Designing a nanobody against Sphingomonas RadC

How does a binder cover a patch of hydrophobic side chains while accommodating the charges around it? That is the problem at this site on the DNA repair protein RadC from Sphingomonas, where leucine, valine and phenylalanine on strands lie near aspartates and arginines. Every structure and outcome here is a prediction, with no affinity measurement behind it.

The target sequence: MDYLTFDLRSETNETFRSLYLNARHELLAQDTTAKGTIDAAPFLPREIIGRALEIGATAIIVAHNHPSGDPSPSARDLECTRLLARLCHDLDISFLDHVIVGRGSFVSLRREGALE

The starting nanobody: EVQLQASGGGLVQAGGSLRLSCAASRSLFRGHELGWYRQAPGKQRELVASIIGNVLTFYPDSVKGRFAISRDNAENTVYLQMNSLKPEDTAVYYCNTLTISGQDFWGQGTQVTVSS

The predicted pose of the binder on its target:
């Protein structure tokens, strides 16, 4: 069953999810972290990488919401995402996407070309 | 042109249901994003459902709770179940894939007409 991004849309705090997938892109595990501040809610790439290695995941998707309703990525979103993507690349883990969910829309950083 | 073939459209009364199908080649079916879009006369094409990375789904508020995207791996087919149809859902519906390399592929559309 596909995991629904709609859950993040209704969150009042910035909420992050890390989805850990196998080579067939089947979900192995997910982690959820709720943070209480808009400015301080970056995911930590080293923690995500460590978890992926524990699970034996070969692909990762991350997602989070902006409580403001605006799915535009912040500079910190982009910086953290690019670092995570580089680390995944070096470890032969497929970093598939970072999805940011707002009130009426979402942004896929892969569709935007931001993961290069 | 790589083939994505949407079918299943037709005329239906308001409140009715339709299920659209999109047959895809194996490579396109296993792309990063699978989606359904629609375009009404004189309007811009808009997203109505997507599966991102085979695990996340997104629906805009206009169809949330009424439309459901799904996939059938054995048939390389993506479906759009449309329930509680309204006259404003009248449009040509298209399926789309985005590959991991960022290329869009579009199918031919299927007409859905909802009468009041």

Residues are numbered sequentially along each chain, not by an antibody scheme. At the start, the binder's CDR2 meets target Leu19, Leu21, Val99 and Phe106, while CDR1 and CDR3 reach target Leu96, Asp97, Arg110 and Arg111. Each mutant is made from and compared with the best design so far, called the reference.

1. Is H32N with L56Y an upgrade? No, a predicted downgrade. In the reference, binder His32 hydrogen-bonds to target Asp97 and rests against Leu96 and Arg110, while binder Leu56 touches target Leu19. The mutant cannot be placed reliably, so we cannot read its contacts or divide the blame.

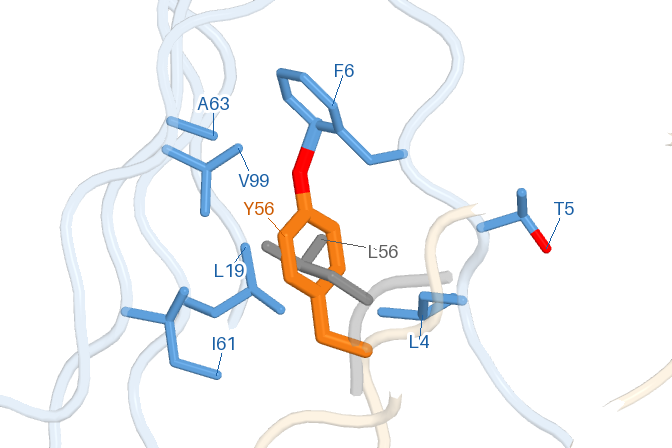
L56Y near target Phe6, Leu19 and Val99, with the old side chain gray, the new one orange and target residues blue. These views use one predicted model apiece and draw its polar contacts as dashes; only those that persist from model to model count as bonds in the text.

2. Do I51L and L56F strengthen or weaken the complex? Neither, in the prediction, and the starting design remains the reference. Binder position 51 has no stable contact either way, while the ring at 56 exchanges target Leu19 for Phe6 and Val99. This hydrophobic patch appears to accept a larger nonpolar group without rewarding it.

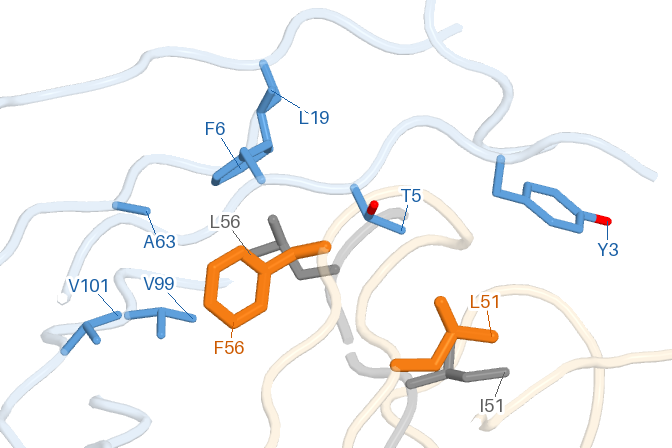
L56F and I51L, with target Phe6, Leu19 and Val99.

3. Does E33Y raise, lower or preserve binding? It lowers predicted binding. Binder Glu33 forms a salt bridge with target Arg111, and the tyrosine mutant has no dependable pose. The change both removes a charge and adds a bulky ring, and this comparison cannot tell us which matters.

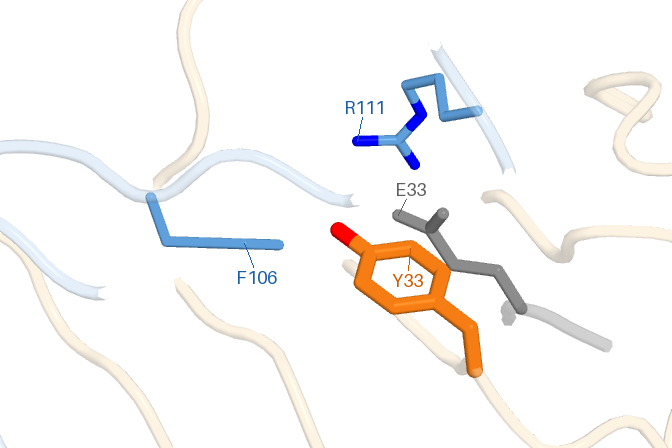
E33Y beside target Phe106 and Arg111.

4. Is L98F an upgrade? Yes, a computed upgrade, and it becomes the reference. In CDR3, binder Leu98 lies against target Arg111, whereas Phe98 reaches Arg110 as well. A broad aromatic face plausibly suits arginines, with their long carbon stems and flat charged ends.

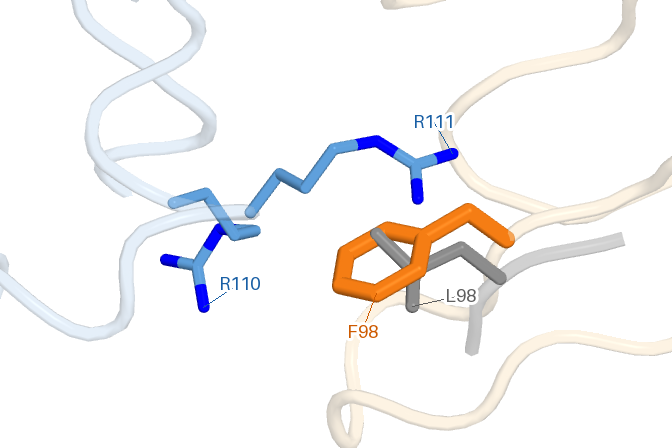
L98F beside target Arg110 and Arg111.

5. Do T57I, F58I and I100L strengthen or weaken the complex? They strengthen the modelled complex, and all are kept. Binder Ile57 grazes target Leu4 in addition to Thr5 and Phe6. Binder Ile58 keeps target Phe106 but leaves Gly104 and Ser105, and binder Leu100 retains only its packing against target Arg110. Elsewhere, binder Val55 gains target Leu27. No single change can claim the credit.

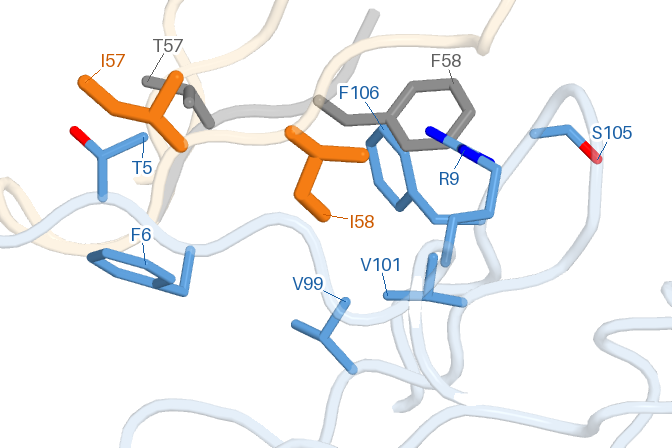
F58I and T57I, with target Thr5, Phe6, Ser105 and Phe106.

6. Do R30S, G31L, I51M and N54G raise, lower or preserve binding? They are predicted to raise it, and this mutant becomes the reference. Binder positions 30, 31 and 51 make no lasting contact before or after, and Gly54 gives up the asparagine's hydrogen bond to the backbone of target His25. The contacts do not explain the gain.

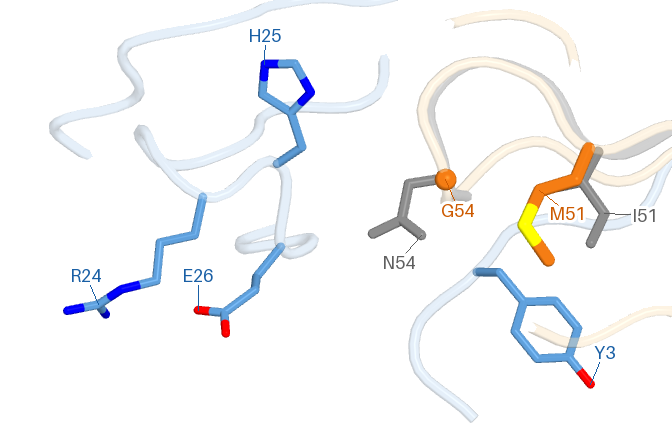
N54G and I51M, with target Arg24, His25 and Glu26.

7. Is the combination E33I, I58F and F98L an upgrade? No, a large predicted downgrade. Binder Ile33 loses the salt bridge to target Arg111 and only brushes Asp97 and Ser108. Binder Phe58 spreads beyond target Phe106 to Arg9, Val101, Gly104 and Ser105. Binder Leu98 still meets target Arg110 and Arg111, but its neighbour Leu100 loses Arg110. Wider contact at one position evidently does not ensure a better design.

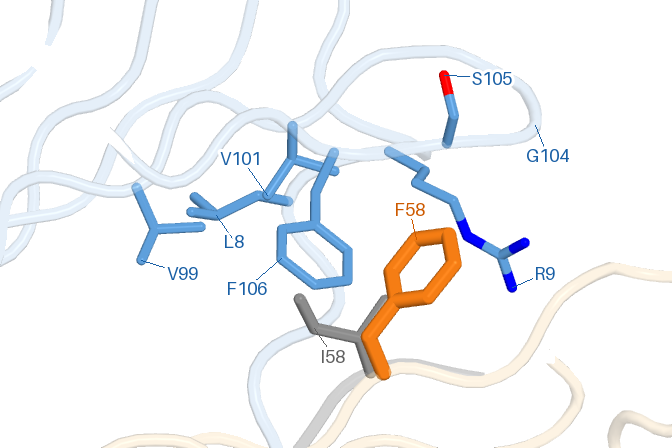
I58F among target Arg9, Val101, Gly104, Ser105 and Phe106.

8. Do L56V, Y59R and D104E strengthen or weaken the complex? They weaken it greatly in the prediction, leaving no trustworthy pose. In the reference, binder Leu56 nestles against target Leu4, Phe6 and Val99, binder Tyr59 meets target Thr5, and binder Asp104 pairs with target Arg111. A shorter hydrophobic side chain, a new positive charge or a longer acid could each disturb that fit.

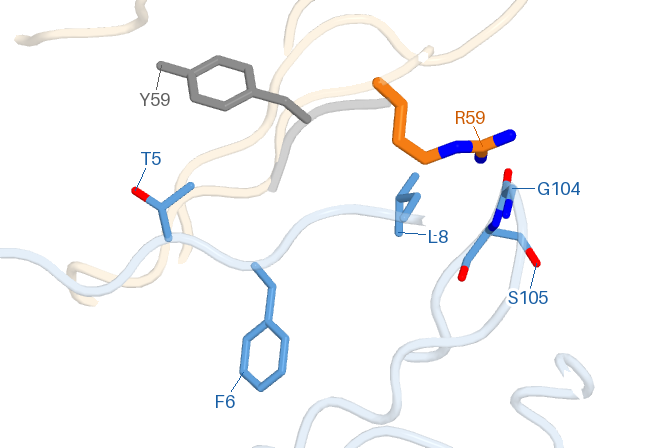
Y59R laid onto the earlier design's pose, near target Thr5, Phe6 and Leu8.

9. Do I52M, G53I and L56N raise, lower or preserve binding? They lower computed binding sharply. The pose shifts, although binder Met52 keeps target Val99 and Phe106. Binder Ile53 skims target Leu19, and binder Asn56 leaves the hydrophobic patch to hydrogen-bond with target Asp7. Binder His32 also loses target Leu96 and Arg110. Polarity at 56 or bulk at 53 may drive the movement.

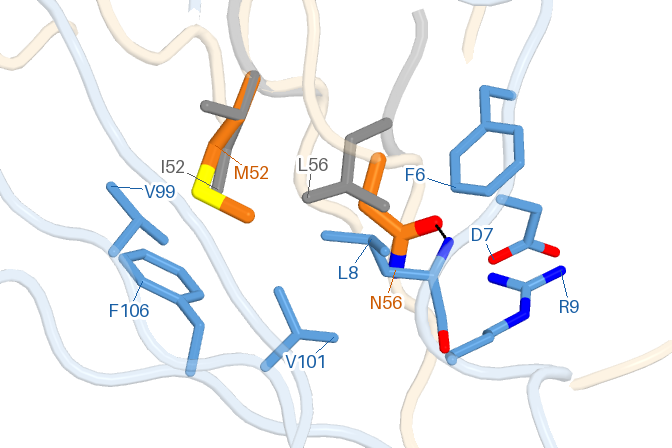
L56N and I52M, with the old binder laid onto the new pose, near target Asp7, Val99 and Phe106.

10. Is G53S an upgrade? No, it is modelled as a downgrade. Binder Gly53 lightly touches target Leu21, His25 and Ile61, and serine makes similarly faint contact with His25, Ile61 and Leu96. Its hydroxyl gains no hydrogen bond to the target. Perhaps CDR2 needs glycine's small size or backbone freedom here.

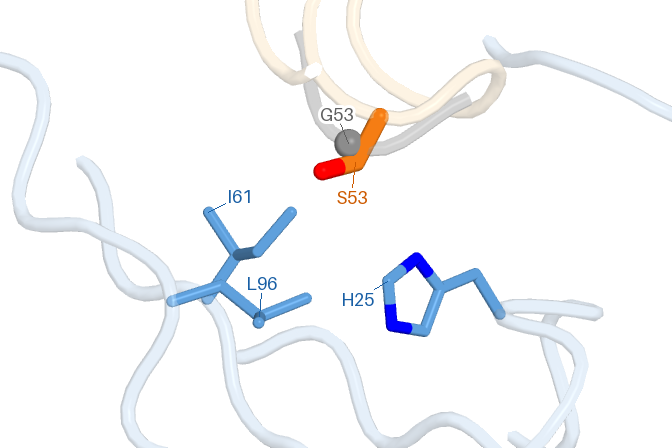
G53S near target His25, Ile61 and Leu96.

11. Do V55A and I58L strengthen or weaken the complex? They are predicted to do neither, so the reference stands. Binder Ala55 trades target Tyr3 and Leu21 for Leu27 and keeps the backbone hydrogen bond with Leu4. Binder Leu58 holds target Phe106 and adds Phe6 and Leu8. A bond between backbones can survive a side-chain swap, which may explain the tolerance at 55.

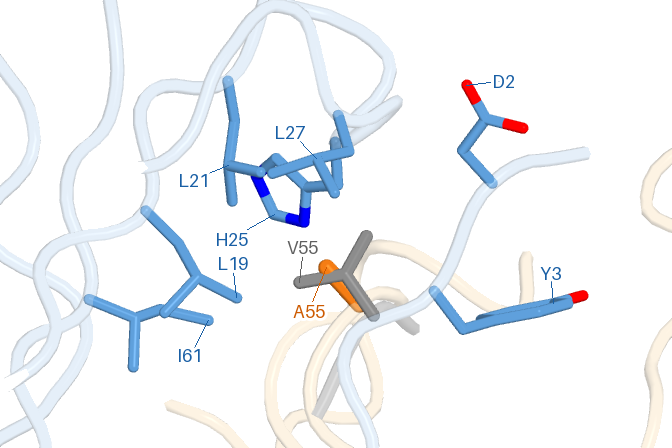
V55A near target Tyr3, Leu21 and Leu27.

12. Does F98L alone raise, lower or preserve binding? It lowers expected binding. Both side chains reach target Arg110 and Arg111 here, so the partners alone do not explain the loss. Still, phenylalanine has now beaten leucine at binder position 98 in two backgrounds, suggesting that the ring covers this surface better.

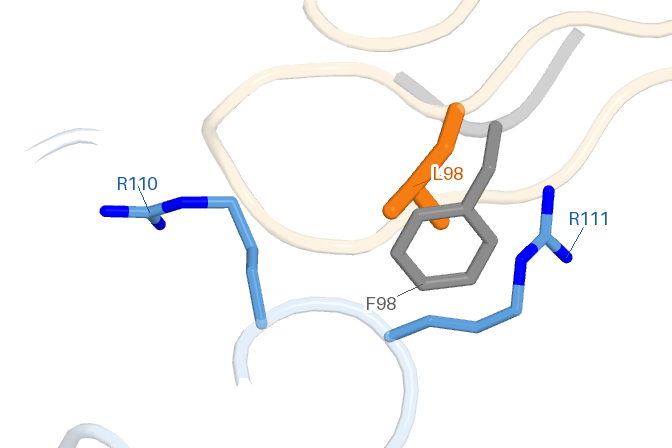
F98L beside target Arg110 and Arg111.

13. Is the combination S50M, I52Y and Y59M an upgrade? No, a steep computed downgrade. Binder Met50 loses serine's contact with target Phe106, while binder Tyr52 keeps target Val99 and Phe106 and adds Ser108. Binder Met59 exchanges target Thr5 for glancing contacts, and binder Leu56 loses target Phe6. The larger side chains at 50 and 52 may crowd the interface.

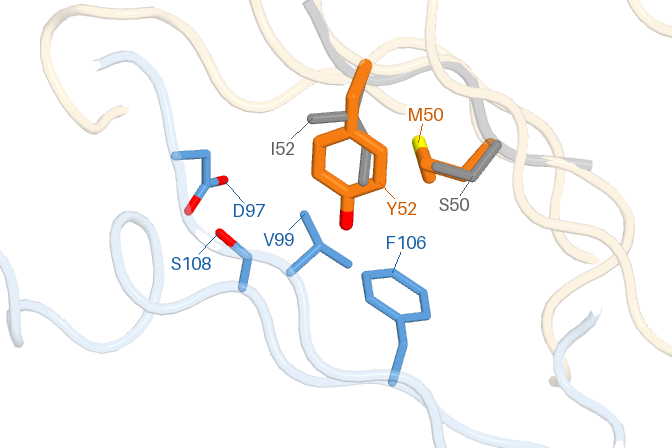
I52Y and S50M, with target Val99, Phe106 and Ser108.

14. Does Q103R strengthen or weaken the complex? Neither, as modelled, and it is not kept. This CDR3 position has no persistent target contact as glutamine or arginine, so the added charge probably has little to act on.

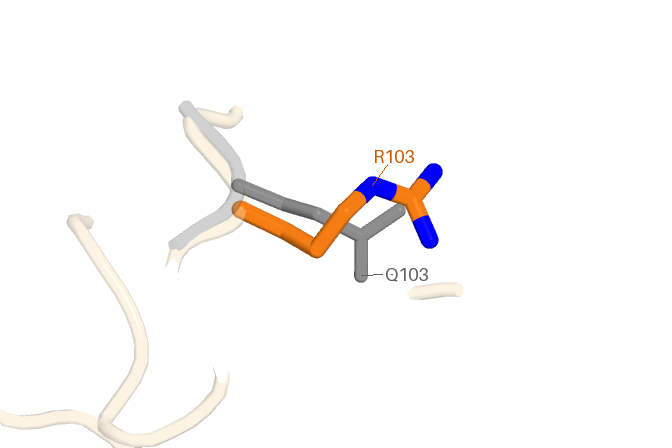
Q103R, with no target residue close enough to be drawn.

15. Does S50V raise, lower or preserve binding? It preserves predicted binding, and the reference keeps Ser50. Both side chains sit against target Phe106, which suggests that a compact residue serves here with or without a hydroxyl.

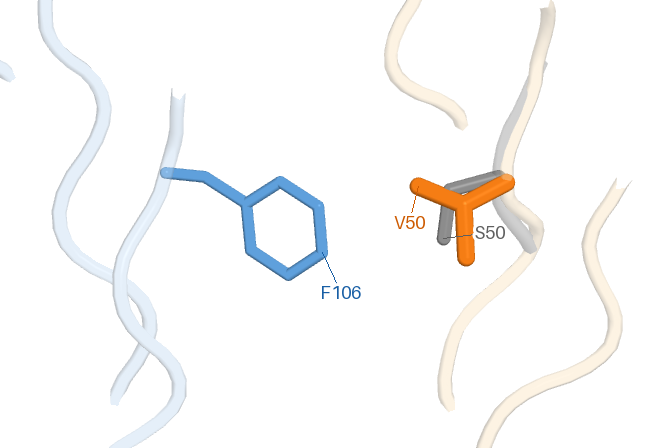
S50V beside target Phe106.

16. Is the combination I52L, I57L and Y59N an upgrade? No, the prediction is a downgrade. Binder Leu52 keeps target Phe106 but loses Val99, and binder Asn59 loses target Thr5. Binder Leu57 preserves the backbone hydrogen bonds to target Leu4 and Phe6, keeps Tyr3 and adds Thr5. Lost packing at 52 or 59 seems the likelier cause, though neither is isolated.

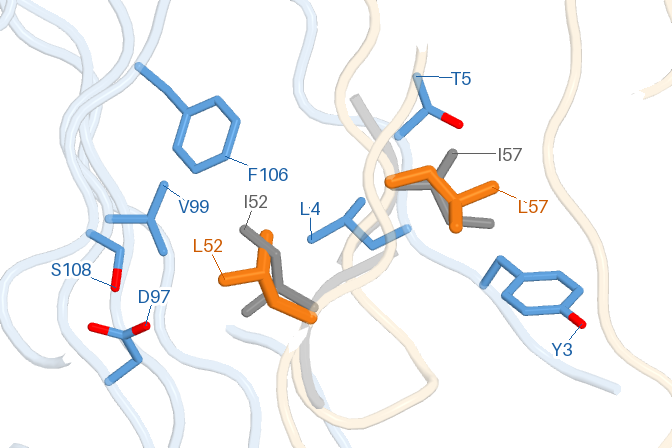
I57L and I52L, with target Tyr3, Thr5, Val99 and Phe106.

17. Do F29L and E33G strengthen or weaken the complex? They strengthen the computed complex, and both enter the reference. Binder Leu29 loses target Arg24. Binder Gly33 gives up target Phe106 and the Arg111 salt bridge, but also removes a negative charge from beside Asp97. Binder Tyr37 now hydrogen-bonds to target Arg111, and binder Phe98 moves from target Arg110 onto Phe106 and Ser108. Less repulsion and more room may outweigh the losses, which would fit the poor showing of mutants with bulky tyrosine or isoleucine at 33, though F29L may also contribute.

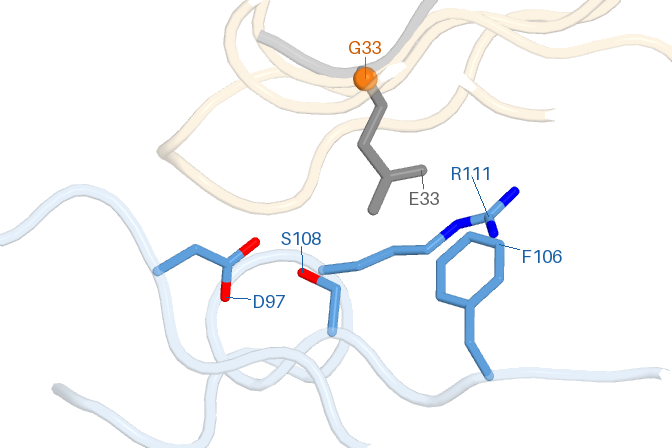
E33G among target Asp97, Phe106, Ser108 and Arg111.

18. Do H32L and I58Y raise, lower or preserve binding? They lower predicted binding by a wide margin. Binder Leu32 keeps histidine's packing and adds target Arg110, but loses the hydrogen bond to Asp97. Binder Tyr58 leaves target Val101 and hydrogen-bonds to the backbone of Gly104 and Ser105. Meanwhile binder Ile57 loses its backbone bond to target Phe6, and binder Phe98 loses target Phe106. The new bonds apparently cannot repay these losses.

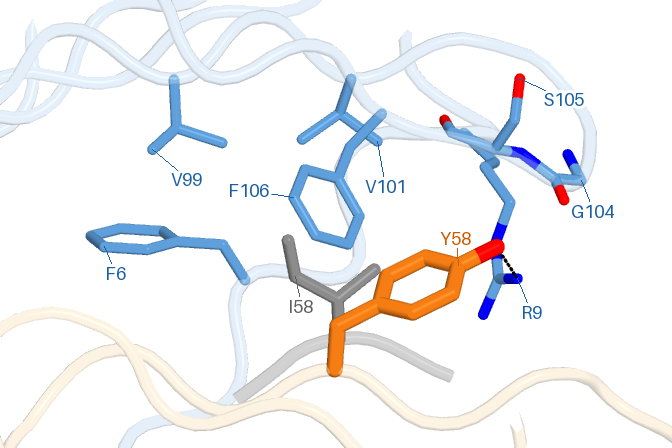
I58Y among target Val101, Gly104, Ser105 and Phe106.

19. Is L56R with L100Q an upgrade? No, a severe predicted downgrade, with no reliable placement on the target. In the reference, binder Leu56 lies against target Leu19 and Val99, and binder Leu100 against target Leu96 and Arg110. Burying charged or polar groups in place of these leucines is probably costly, though we cannot separate the two effects.

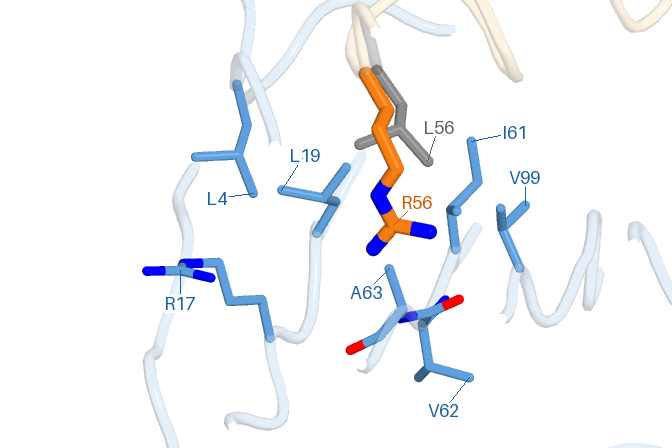
L56R laid onto the earlier design's pose, near target Arg17, Leu19 and Val99.

The best design is mutant 17, predicted to bind far better than the start and with a confidently modelled interface. It carries F29L, R30S, G31L, E33G, I51M, N54G, T57I, F58I, L98F and I100L.

Its sequence: EVQLQASGGGLVQAGGSLRLSCAASRSLLSLHGLGWYRQAPGKQRELVASMIGGVLIIYPDSVKGRFAISRDNAENTVYLQMNSLKPEDTAVYYCNTFTLSGQDFWGQGTQVTVSS

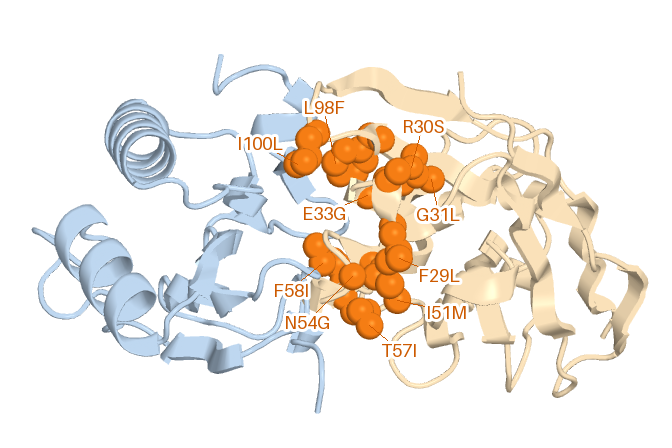
The whole final complex, with the target pale blue, the binder pale orange and side chains that differ from the start as orange spheres.

So what does this target want? The predictions favor a hydrophobic CDR2, with binder Ile52, Leu56 and Ile58 covering target Leu19, Val99, Val101 and Phe106. Alongside, the backbones of binder Val55 and Ile57 pair with target Leu4 and Phe6, and binder Tyr59 rests on target Thr5. Glycine is favored at binder position 53, and a compact side chain suffices at 50.

Around the charges, the predictions favor an aromatic ring at binder position 98, the best isolated gain, and apparently open space at 33. Binder His32 hydrogen-bonds to target Asp97, binder Leu100 covers target Leu96 and Arg110, and binder Tyr37, Asn96 and Asp104 supply polar partners for target Arg111. The framework's Asp61 and Lys64 form salt bridges with target Arg9 and Asp7.

The predictions argue against bulky uncharged side chains at binder position 33, enlarging 50 and 52, polar or charged residues at 56, and replacing His32 or Tyr59. Most of these warnings come from combined changes, so they are less certain than the preferences for Phe98 and Gly53.